Scientist: The target is a carrier domain-containing protein from Sellimonas intestinalis.

Target sequence: MSKNDICEKVMGILKQILDYNNGLIPTTYTEEFGERLSSIEFVTFIVEIESEFEIEIDDDDFELNNMDTVEKIANLVTRYLSEEASQ

Starting binder: SAPKLIYRINQFLDFFRENGLDEIAENFEALVSANPGDEEALKEIFKRAFLKSTEVEKALRNGESLEPIANQ

Modelled complex:
């Protein structure tokens, strides 16, 4: 799965949540969206990401600065998927 | 910023209270009150509240009881 494919899937999940709360949808993968989600919507978003990619994000990897754009989330997902392939 | 972090943490606390997890909310509220301008402490409190909220959310999605979470 390419990084662009991961970005497309992450954007799709984000759009579903933002459509539900009438939020502005980012037009690029580098656009910050963190202010557009409530704390609980962010929880929903991350839980959906974990379900979509069948990963579990570790406490040690959680960092707010790494989860505020589609690209940053895709980088995190790519790392987890690469680690699974190596095992 | 500290005020923005407190605002977002309070959204988690509201979520806990809505689900009958008042003691958990009170514990986080006490941590926030002890660190009102300490942005690094508030970031850690946010992280812990977020992670606890994912546990609650997953239990709700699966139709599971919240009692194991409430008793932790």
């Amino acid at each position: 799965m390419s990084k662009n494919d991961i970005c497309e899937k992450v954007m799709g999940i984000l759009k579903q949540i933002l459509d539900y709360n009438n939020g502005l949808i980012p037009t690029t993968y580098t656009e910050e969206f963190g202010e557009r989600l409530s704390s609980i919507e962010f929880v929903t978003f991350i839980v959906e990401i974990e379900s979509e990619f069948e990963i579990e994000i570790d406490d040690d990897d959680f960092e707010l600065n790494n989860m505020d754009t589609v690209e940053k989330i895709a980088n995190l997902v790519t790392r987890y998927l690469s680690e699974e392939a190596s095992q | 910023s500290a005020p923005k972090l407190i605002y977002r943490i309070n959204q988690f606390l509201d979520f806990f209270r809505e689900n009958g997890l008042d003691e958990i909310a009170e514990n986080f509220e006490a941590l926030v009150s002890a660190n009102p301008g300490d942005e690094e402490a508030l970031k850690e409190i946010f992280k812990r509240a977020f992670l606890k909220s994912t546990e609650v959310e997953k239990a709700l999605r699966n139709g599971e009881s919240l009692e194991p979470i409430a008793n932790q």

Colleague: All structures and outcomes here are computed, with a prediction of the interface judging each variant in place of an experiment.

Scientist: In the binder, F15 rests against target I40, and E57 against target V43. Is F15V with E57S harmful or helpful?

Colleague: Very harmful, the prediction says. No reliable binding arrangement emerges. Both side chains shrink, which may uncover those hydrophobic target residues. The starting design remains our template.

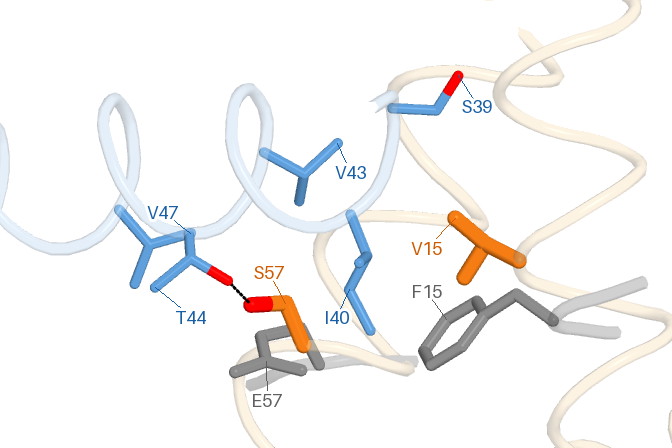
Binder mutations F15V and E57S near target I40 and V43, with old side chains gray, new ones orange and target residues blue. These views use one predicted model apiece and draw its polar contacts as dashes; the text counts only contacts that most of the models share.

Scientist: F46 touches target L64, while R61 lies against target V47 and forms a salt bridge with E48. With F46W and R61S, is binding tightened or loosened?

Colleague: Greatly loosened, by the look of the prediction, which cannot place the binder with confidence. Serine is too short and uncharged to replace that bridge, and tryptophan may crowd its site.

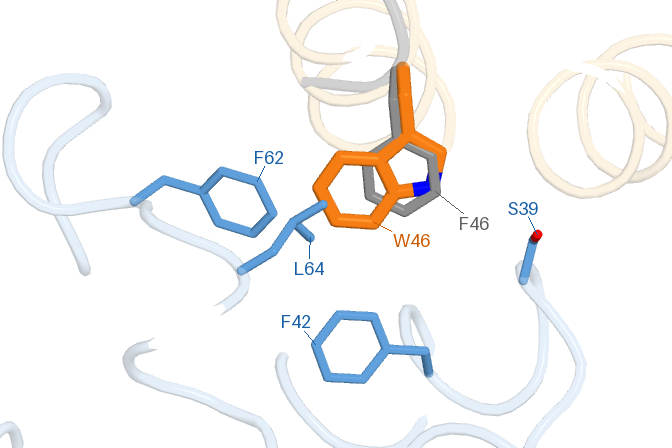
F46W near target F42, F62 and L64, overlaid on the template's pose.

Scientist: K4 pairs with target E35, F46 meets L64, and K47 contacts D59 and F62, hydrogen bonding to D59's backbone. Would a K4R, F46L, K47R variant bind weaker than the template, or stronger?

Colleague: Much weaker, according to the prediction, with no dependable pose. The arginines preserve charge, so the smaller residue at 46 is a suspect, though nothing isolates it.

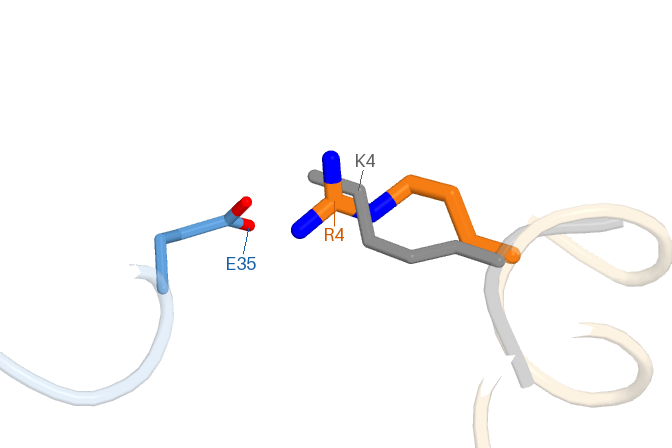
K4R beside target E35, overlaid on the template's pose.

Scientist: L5 only grazes target L64, and R61 has its V47 and E48 contacts. Do L5I and R61Q make this a better binder?

Colleague: No, a far worse one is predicted, again without a convincing placement. Glutamine lacks the charge to pair with target E48, though isoleucine's branching could also disturb helix 1.

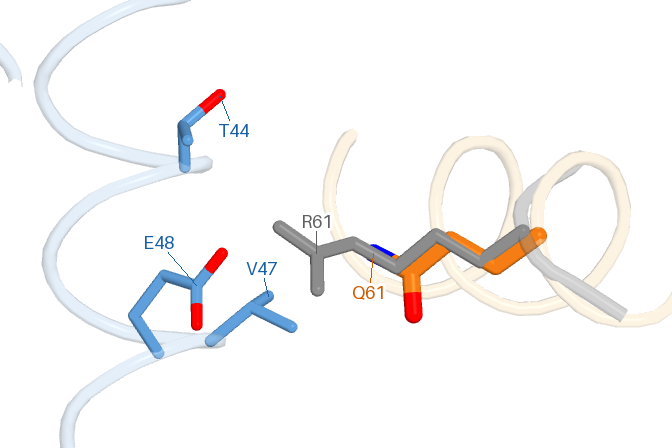
R61Q near target T44, V47 and E48, overlaid on the template's pose.

Scientist: F15 covers target I40, K47 meets D59 and F62, and T54 sits against V43 and V47. Explain what F15W, K47R and T54R do to binding.

Colleague: They greatly enhance predicted binding, and this becomes the template. W15 still covers target I40, and R47 keeps the D59 backbone bond. R54 packs against target V47 and F62, forms salt bridges with E50 and D59, and hydrogen bonds to I57's backbone. A long, positive side chain plausibly suits this hydrophobic patch with its acidic rim, but the three mutations share the credit.

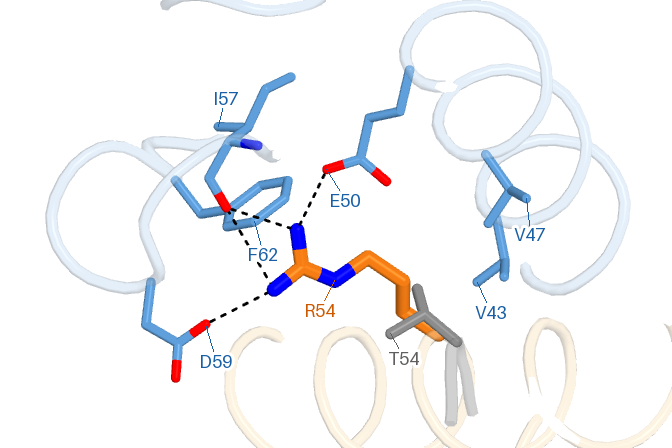
T54R among target V47, E50, I57, D59 and F62.

Scientist: F12 nestles against target S39, I40 and V43, V56 has no lasting partner, and R61 bridges to E48. Is combining F12L, V56A and R61Q harmful or helpful?

Colleague: Very harmful, apparently, as the prediction finds no trustworthy pose. Losing both an aromatic ring and a salt bridge may weaken the hold of two helices at once.

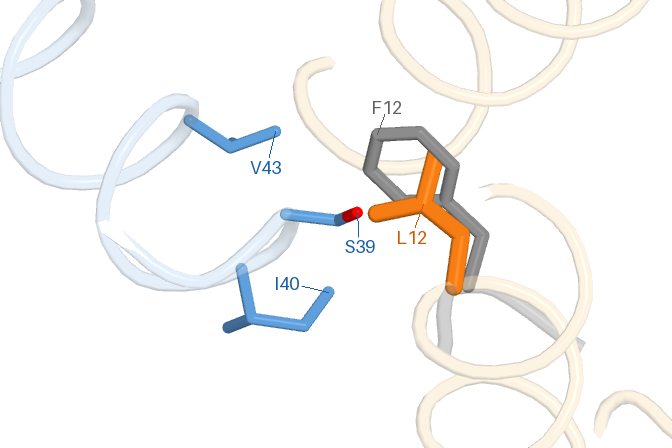
F12L near target S39, I40 and V43, overlaid on the template's pose.

Scientist: Q11 contacts target S38 and hydrogen bonds to S39, K43 skims L64, and L51 leans on D59 and F62. With Q11N, K43H and L51W, is binding tightened or loosened?

Colleague: Sharply loosened in the prediction, and the binder sits differently. N11 has no stable contact, H43 hydrogen bonds to target E48 and S51, and W51 lands on target Y20. Asparagine may be too short for the original site, or tryptophan too bulky.

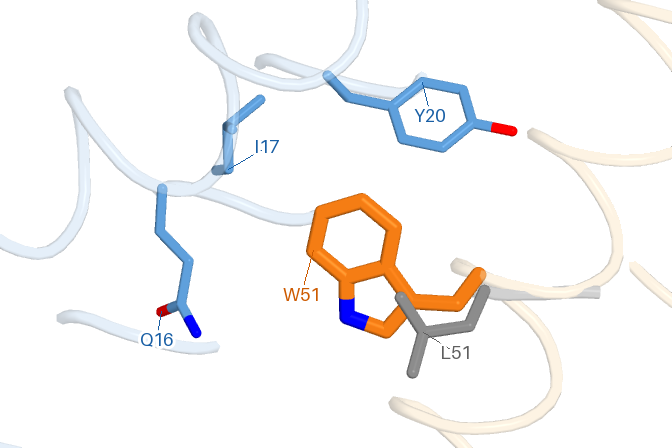
L51W near target Q16, I17 and Y20, with the old binder overlaid on the new pose.

Scientist: K4 pairs with target E35, Q11 bonds to S39, and E57 lies over V43 and V47. Would a K4Y, Q11E, E57V variant bind weaker or stronger?

Colleague: Stronger, the prediction suggests, so all three enter the template. Y4 packs against target E35 in place of the salt bridge, E11 preserves glutamine's contacts, and V57 covers the same valines. Binder R8 gains a hydrogen bond to target S39, while R54 leaves V47. Valine probably suits that hydrophobic surface better than a charge does, though its contribution isn't separable.

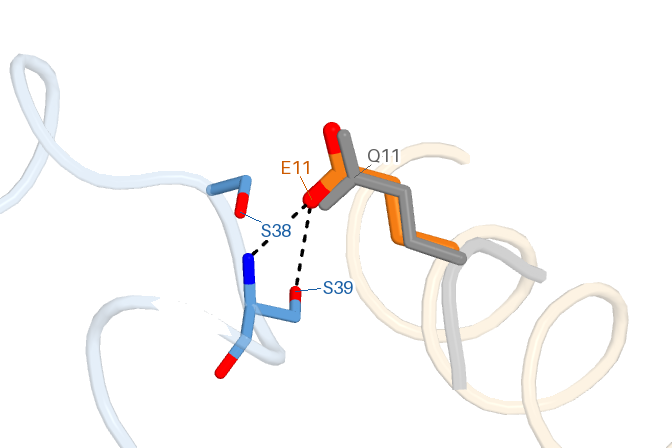
Q11E beside target S38 and S39.

Scientist: Y4 rests on target E35, R8 hydrogen bonds to L37's backbone and S39, and K58 touches V47 and pairs with E50. Do Y4F, R8F and K58R make a better binder?

Colleague: No, a much worse one, as modelled. F4 still meets target E35, and R58 trades V47 for E56 while keeping E50. F8 retains only its backbone's bond to target S39. Its ring cannot replace arginine's hydrogen bonds, which may explain the loss.

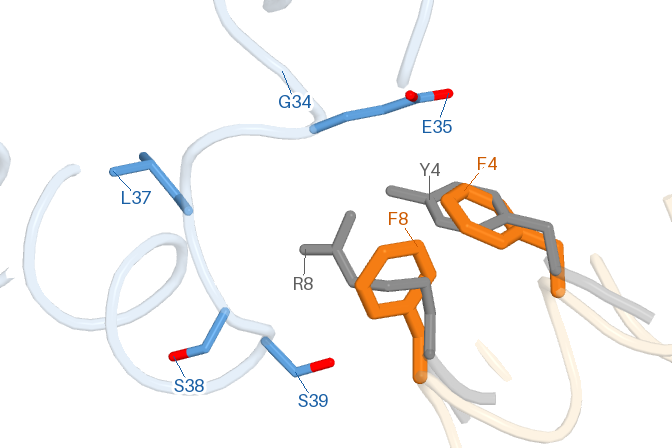
R8F and Y4F near target E35, L37 and S39.

Scientist: Y4 and R8 hold the target's stretch from E35 to S39, and R54 bridges to E50 and D59. Explain what Y4H, R8Q and R54K do to binding.

Colleague: They severely impair predicted binding. H4 hardly reaches target E35, and Q8 keeps just the backbone bond to S39. K54 holds target E50 and I57 and gains V47, but gives up D59 and F62. Glutamine's shorter reach may matter, among several losses.

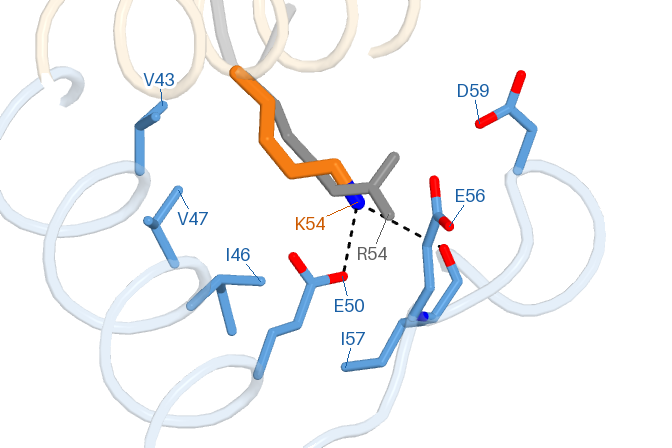
R54K near target V47, E50, I57 and D59.

Scientist: Y4 meets target E35, R8 bonds to L37 and S39, and F12 sits on S39, I40 and V43. Is Y4H with R8I and F12Y harmful or helpful?

Colleague: Very harmful, by prediction. Y12 keeps the ring's contacts, but H4 loses target E35 and I8 scarcely meets S39. Binder E11 also loses much of its hold on the target serines, although R61 gains a bond to target S51. Perhaps R8 helps position its neighbours on helix 1.

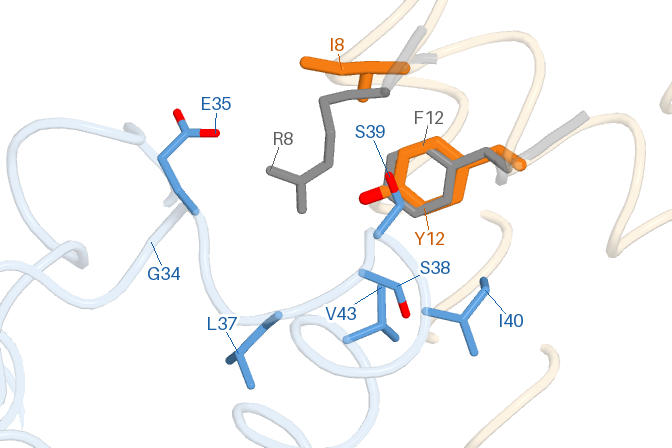
F12Y and R8I near target L37, S39, I40 and V43.

Scientist: E11 engages target S38 and S39, W15 covers I40, and K58 meets V47 and E50. With E11D, W15R and K58R, is binding tightened or loosened?

Colleague: Considerably loosened, going by the prediction. D11 only brushes the serines. R15 still touches target I40, but binder F12 no longer does, and R58 again swaps target V47 for E56. Aspartate, like asparagine earlier, is one carbon shorter, so length seems to matter at 11.

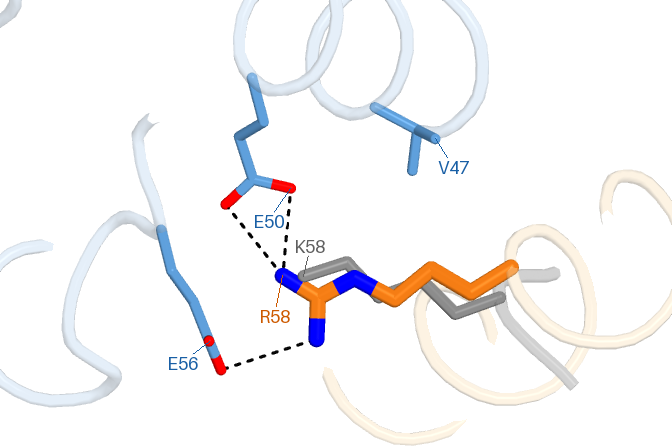
K58R near target V47, E50 and E56.

Scientist: L51 lies against target D59 and F62, and R61 against V47 and E48. Would an L51F, R61N variant bind weaker or stronger?

Colleague: Weaker, most likely, on the computed result. F51 keeps both partners, whereas N61 loses the salt bridge and nearly leaves target V47. That points to the missing arginine, without clearing phenylalanine.

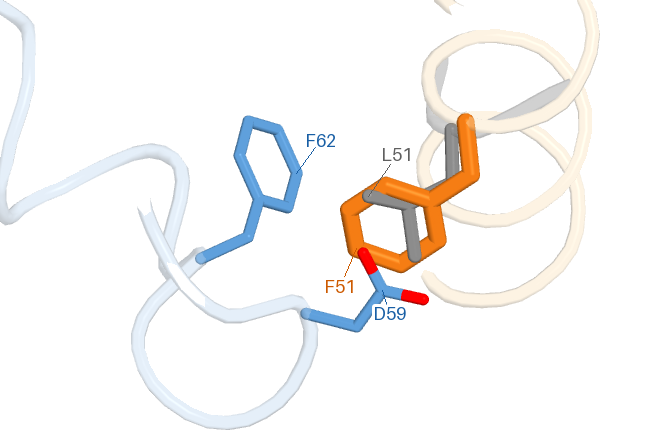
L51F beside target D59 and F62.

Scientist: F50 sits among target F42, V43, I46 and F62, while R54 touches F62 and bonds to E50, D59 and I57. Do F50W and R54M make a better binder?

Colleague: Yes, they are predicted to, and both join the template. W50 keeps target F42 and F62 and extends to E63, L64 and M67. M54 gives up the polar bonds and packs against target V43, I46, V47 and F62, including the residues W50 vacates. Together they seem to fill the hydrophobic patch well enough to outweigh the lost salt bridges.

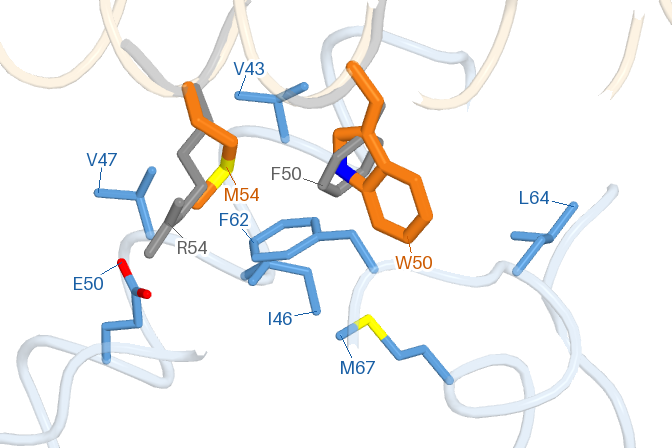
F50W and R54M among target V43, I46, V47, F62, L64 and M67.

Scientist: R8 bonds to target L37 and S39, L51 meets D59 and F62, and R61 pairs with E48. Explain what R8Q, L51G and R61I do to binding.

Colleague: They strongly impair modelled binding. Q8 keeps only the backbone bond, G51 has almost no contact, and I61 loses the bridge. Binder Y4, E11 and R47 also shed contacts, though W50 gains some. Both ends of the interface probably suffer, and glycine may destabilize helix 3.

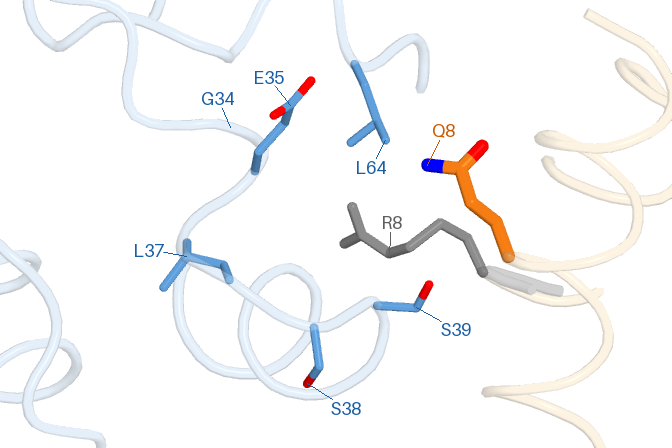
R8Q near target L37, S38 and S39.

Scientist: E11 holds the target's S38 and S39, F12 covers S39, I40 and V43, and K58 meets V47 and E50. Is E11G with F12Q and K58R harmful or helpful?

Colleague: Very harmful, the prediction indicates. G11 makes no lasting contact, Q12 touches only target S39, and binder R8 loses its L37 bond and one to S39. R58 preserves lysine's contacts, so the damage likely lies in helix 1.

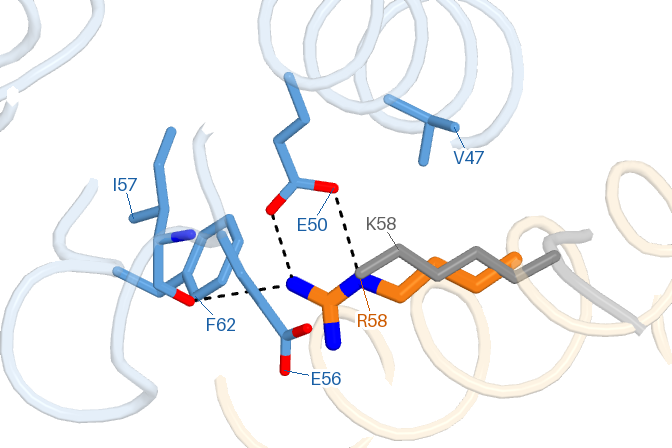
K58R near target V47 and E50.

Scientist: R8 bonds to target L37 and S39, F12 covers S39, I40 and V43, and R47 meets F62 and D59's backbone. With R8K, F12Y and R47L, is binding tightened or loosened?

Colleague: Loosened, as computed. Y12 keeps its partners, but K8 retains only the backbone bond, L47 loses target D59, and binder Y4 slips off E35. Charge alone seems insufficient at 8, where arginine offers more hydrogen bond donors.

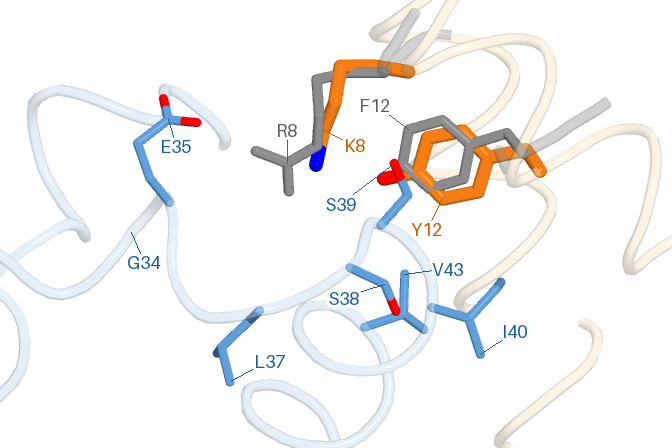
R8K and F12Y near target L37, S39, I40 and V43.

Scientist: Y4 rests on target E35, F12 on S39, I40 and V43, and K58 on V47 and E50. Would a Y4M, F12L, K58L variant bind weaker or stronger?

Colleague: Much weaker, in the prediction. M4 loses target E35, L12 no longer reaches V43, and L58 forfeits the E50 bridge. Binder R47 loses its contacts too. Hydrophobicity alone apparently cannot replace the rings' shape or lysine's charge.

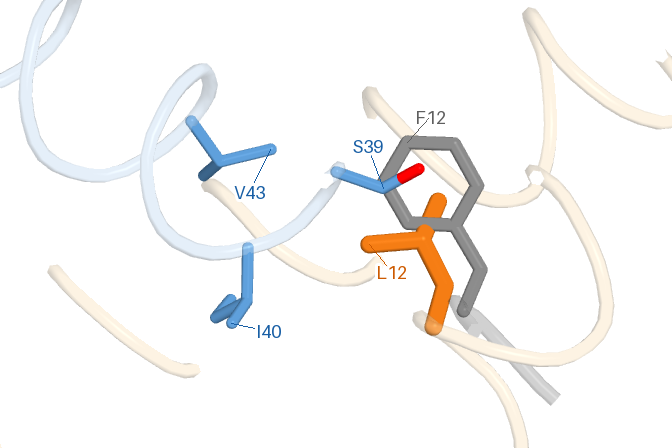
F12L near target S39, I40 and V43.

Scientist: Which design comes out best?

Colleague: The template carrying K4Y, Q11E, F15W, K47R, F50W, T54M and E57V relative to the start. It is predicted to bind far better, with a confidently modelled interface.

Final binder: SAPYLIYRINEFLDWFRENGLDEIAENFEALVSANPGDEEALKEIFRRAWLKSMEVVKALRNGESLEPIANQ

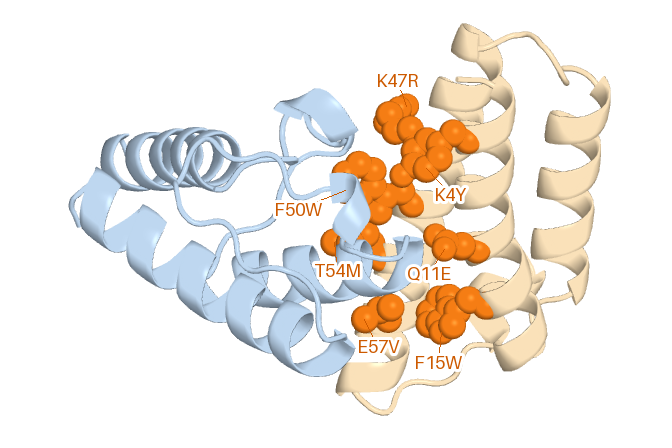
The final complex, with the target pale blue, the binder pale orange and side chains differing from the start as orange spheres.

Scientist: What does this target want from a binder?

Colleague: The predictions favor a hydrophobic centre with long polar side chains around it. On binder helix 3, W50, M54 and V57 cover the target's patch around F42, V43, I46, V47 and F62, helped by L51 and S53. At the rim, R47 bonds to target D59's backbone, while K58 and R61 supply positive charges for target E50 and E48.

On helix 1, they favor arginine at 8 and glutamate or glutamine at 11 for hydrogen bonds around target L37 to S39. Aromatic rings suit the rest: F12 and W15 over target I40, and Y4 against E35.

They disfavor shortening 11, removing the ring at 12, or replacing R8 or R61. Every variant changes several residues together, so these preferences for individual positions remain inferences.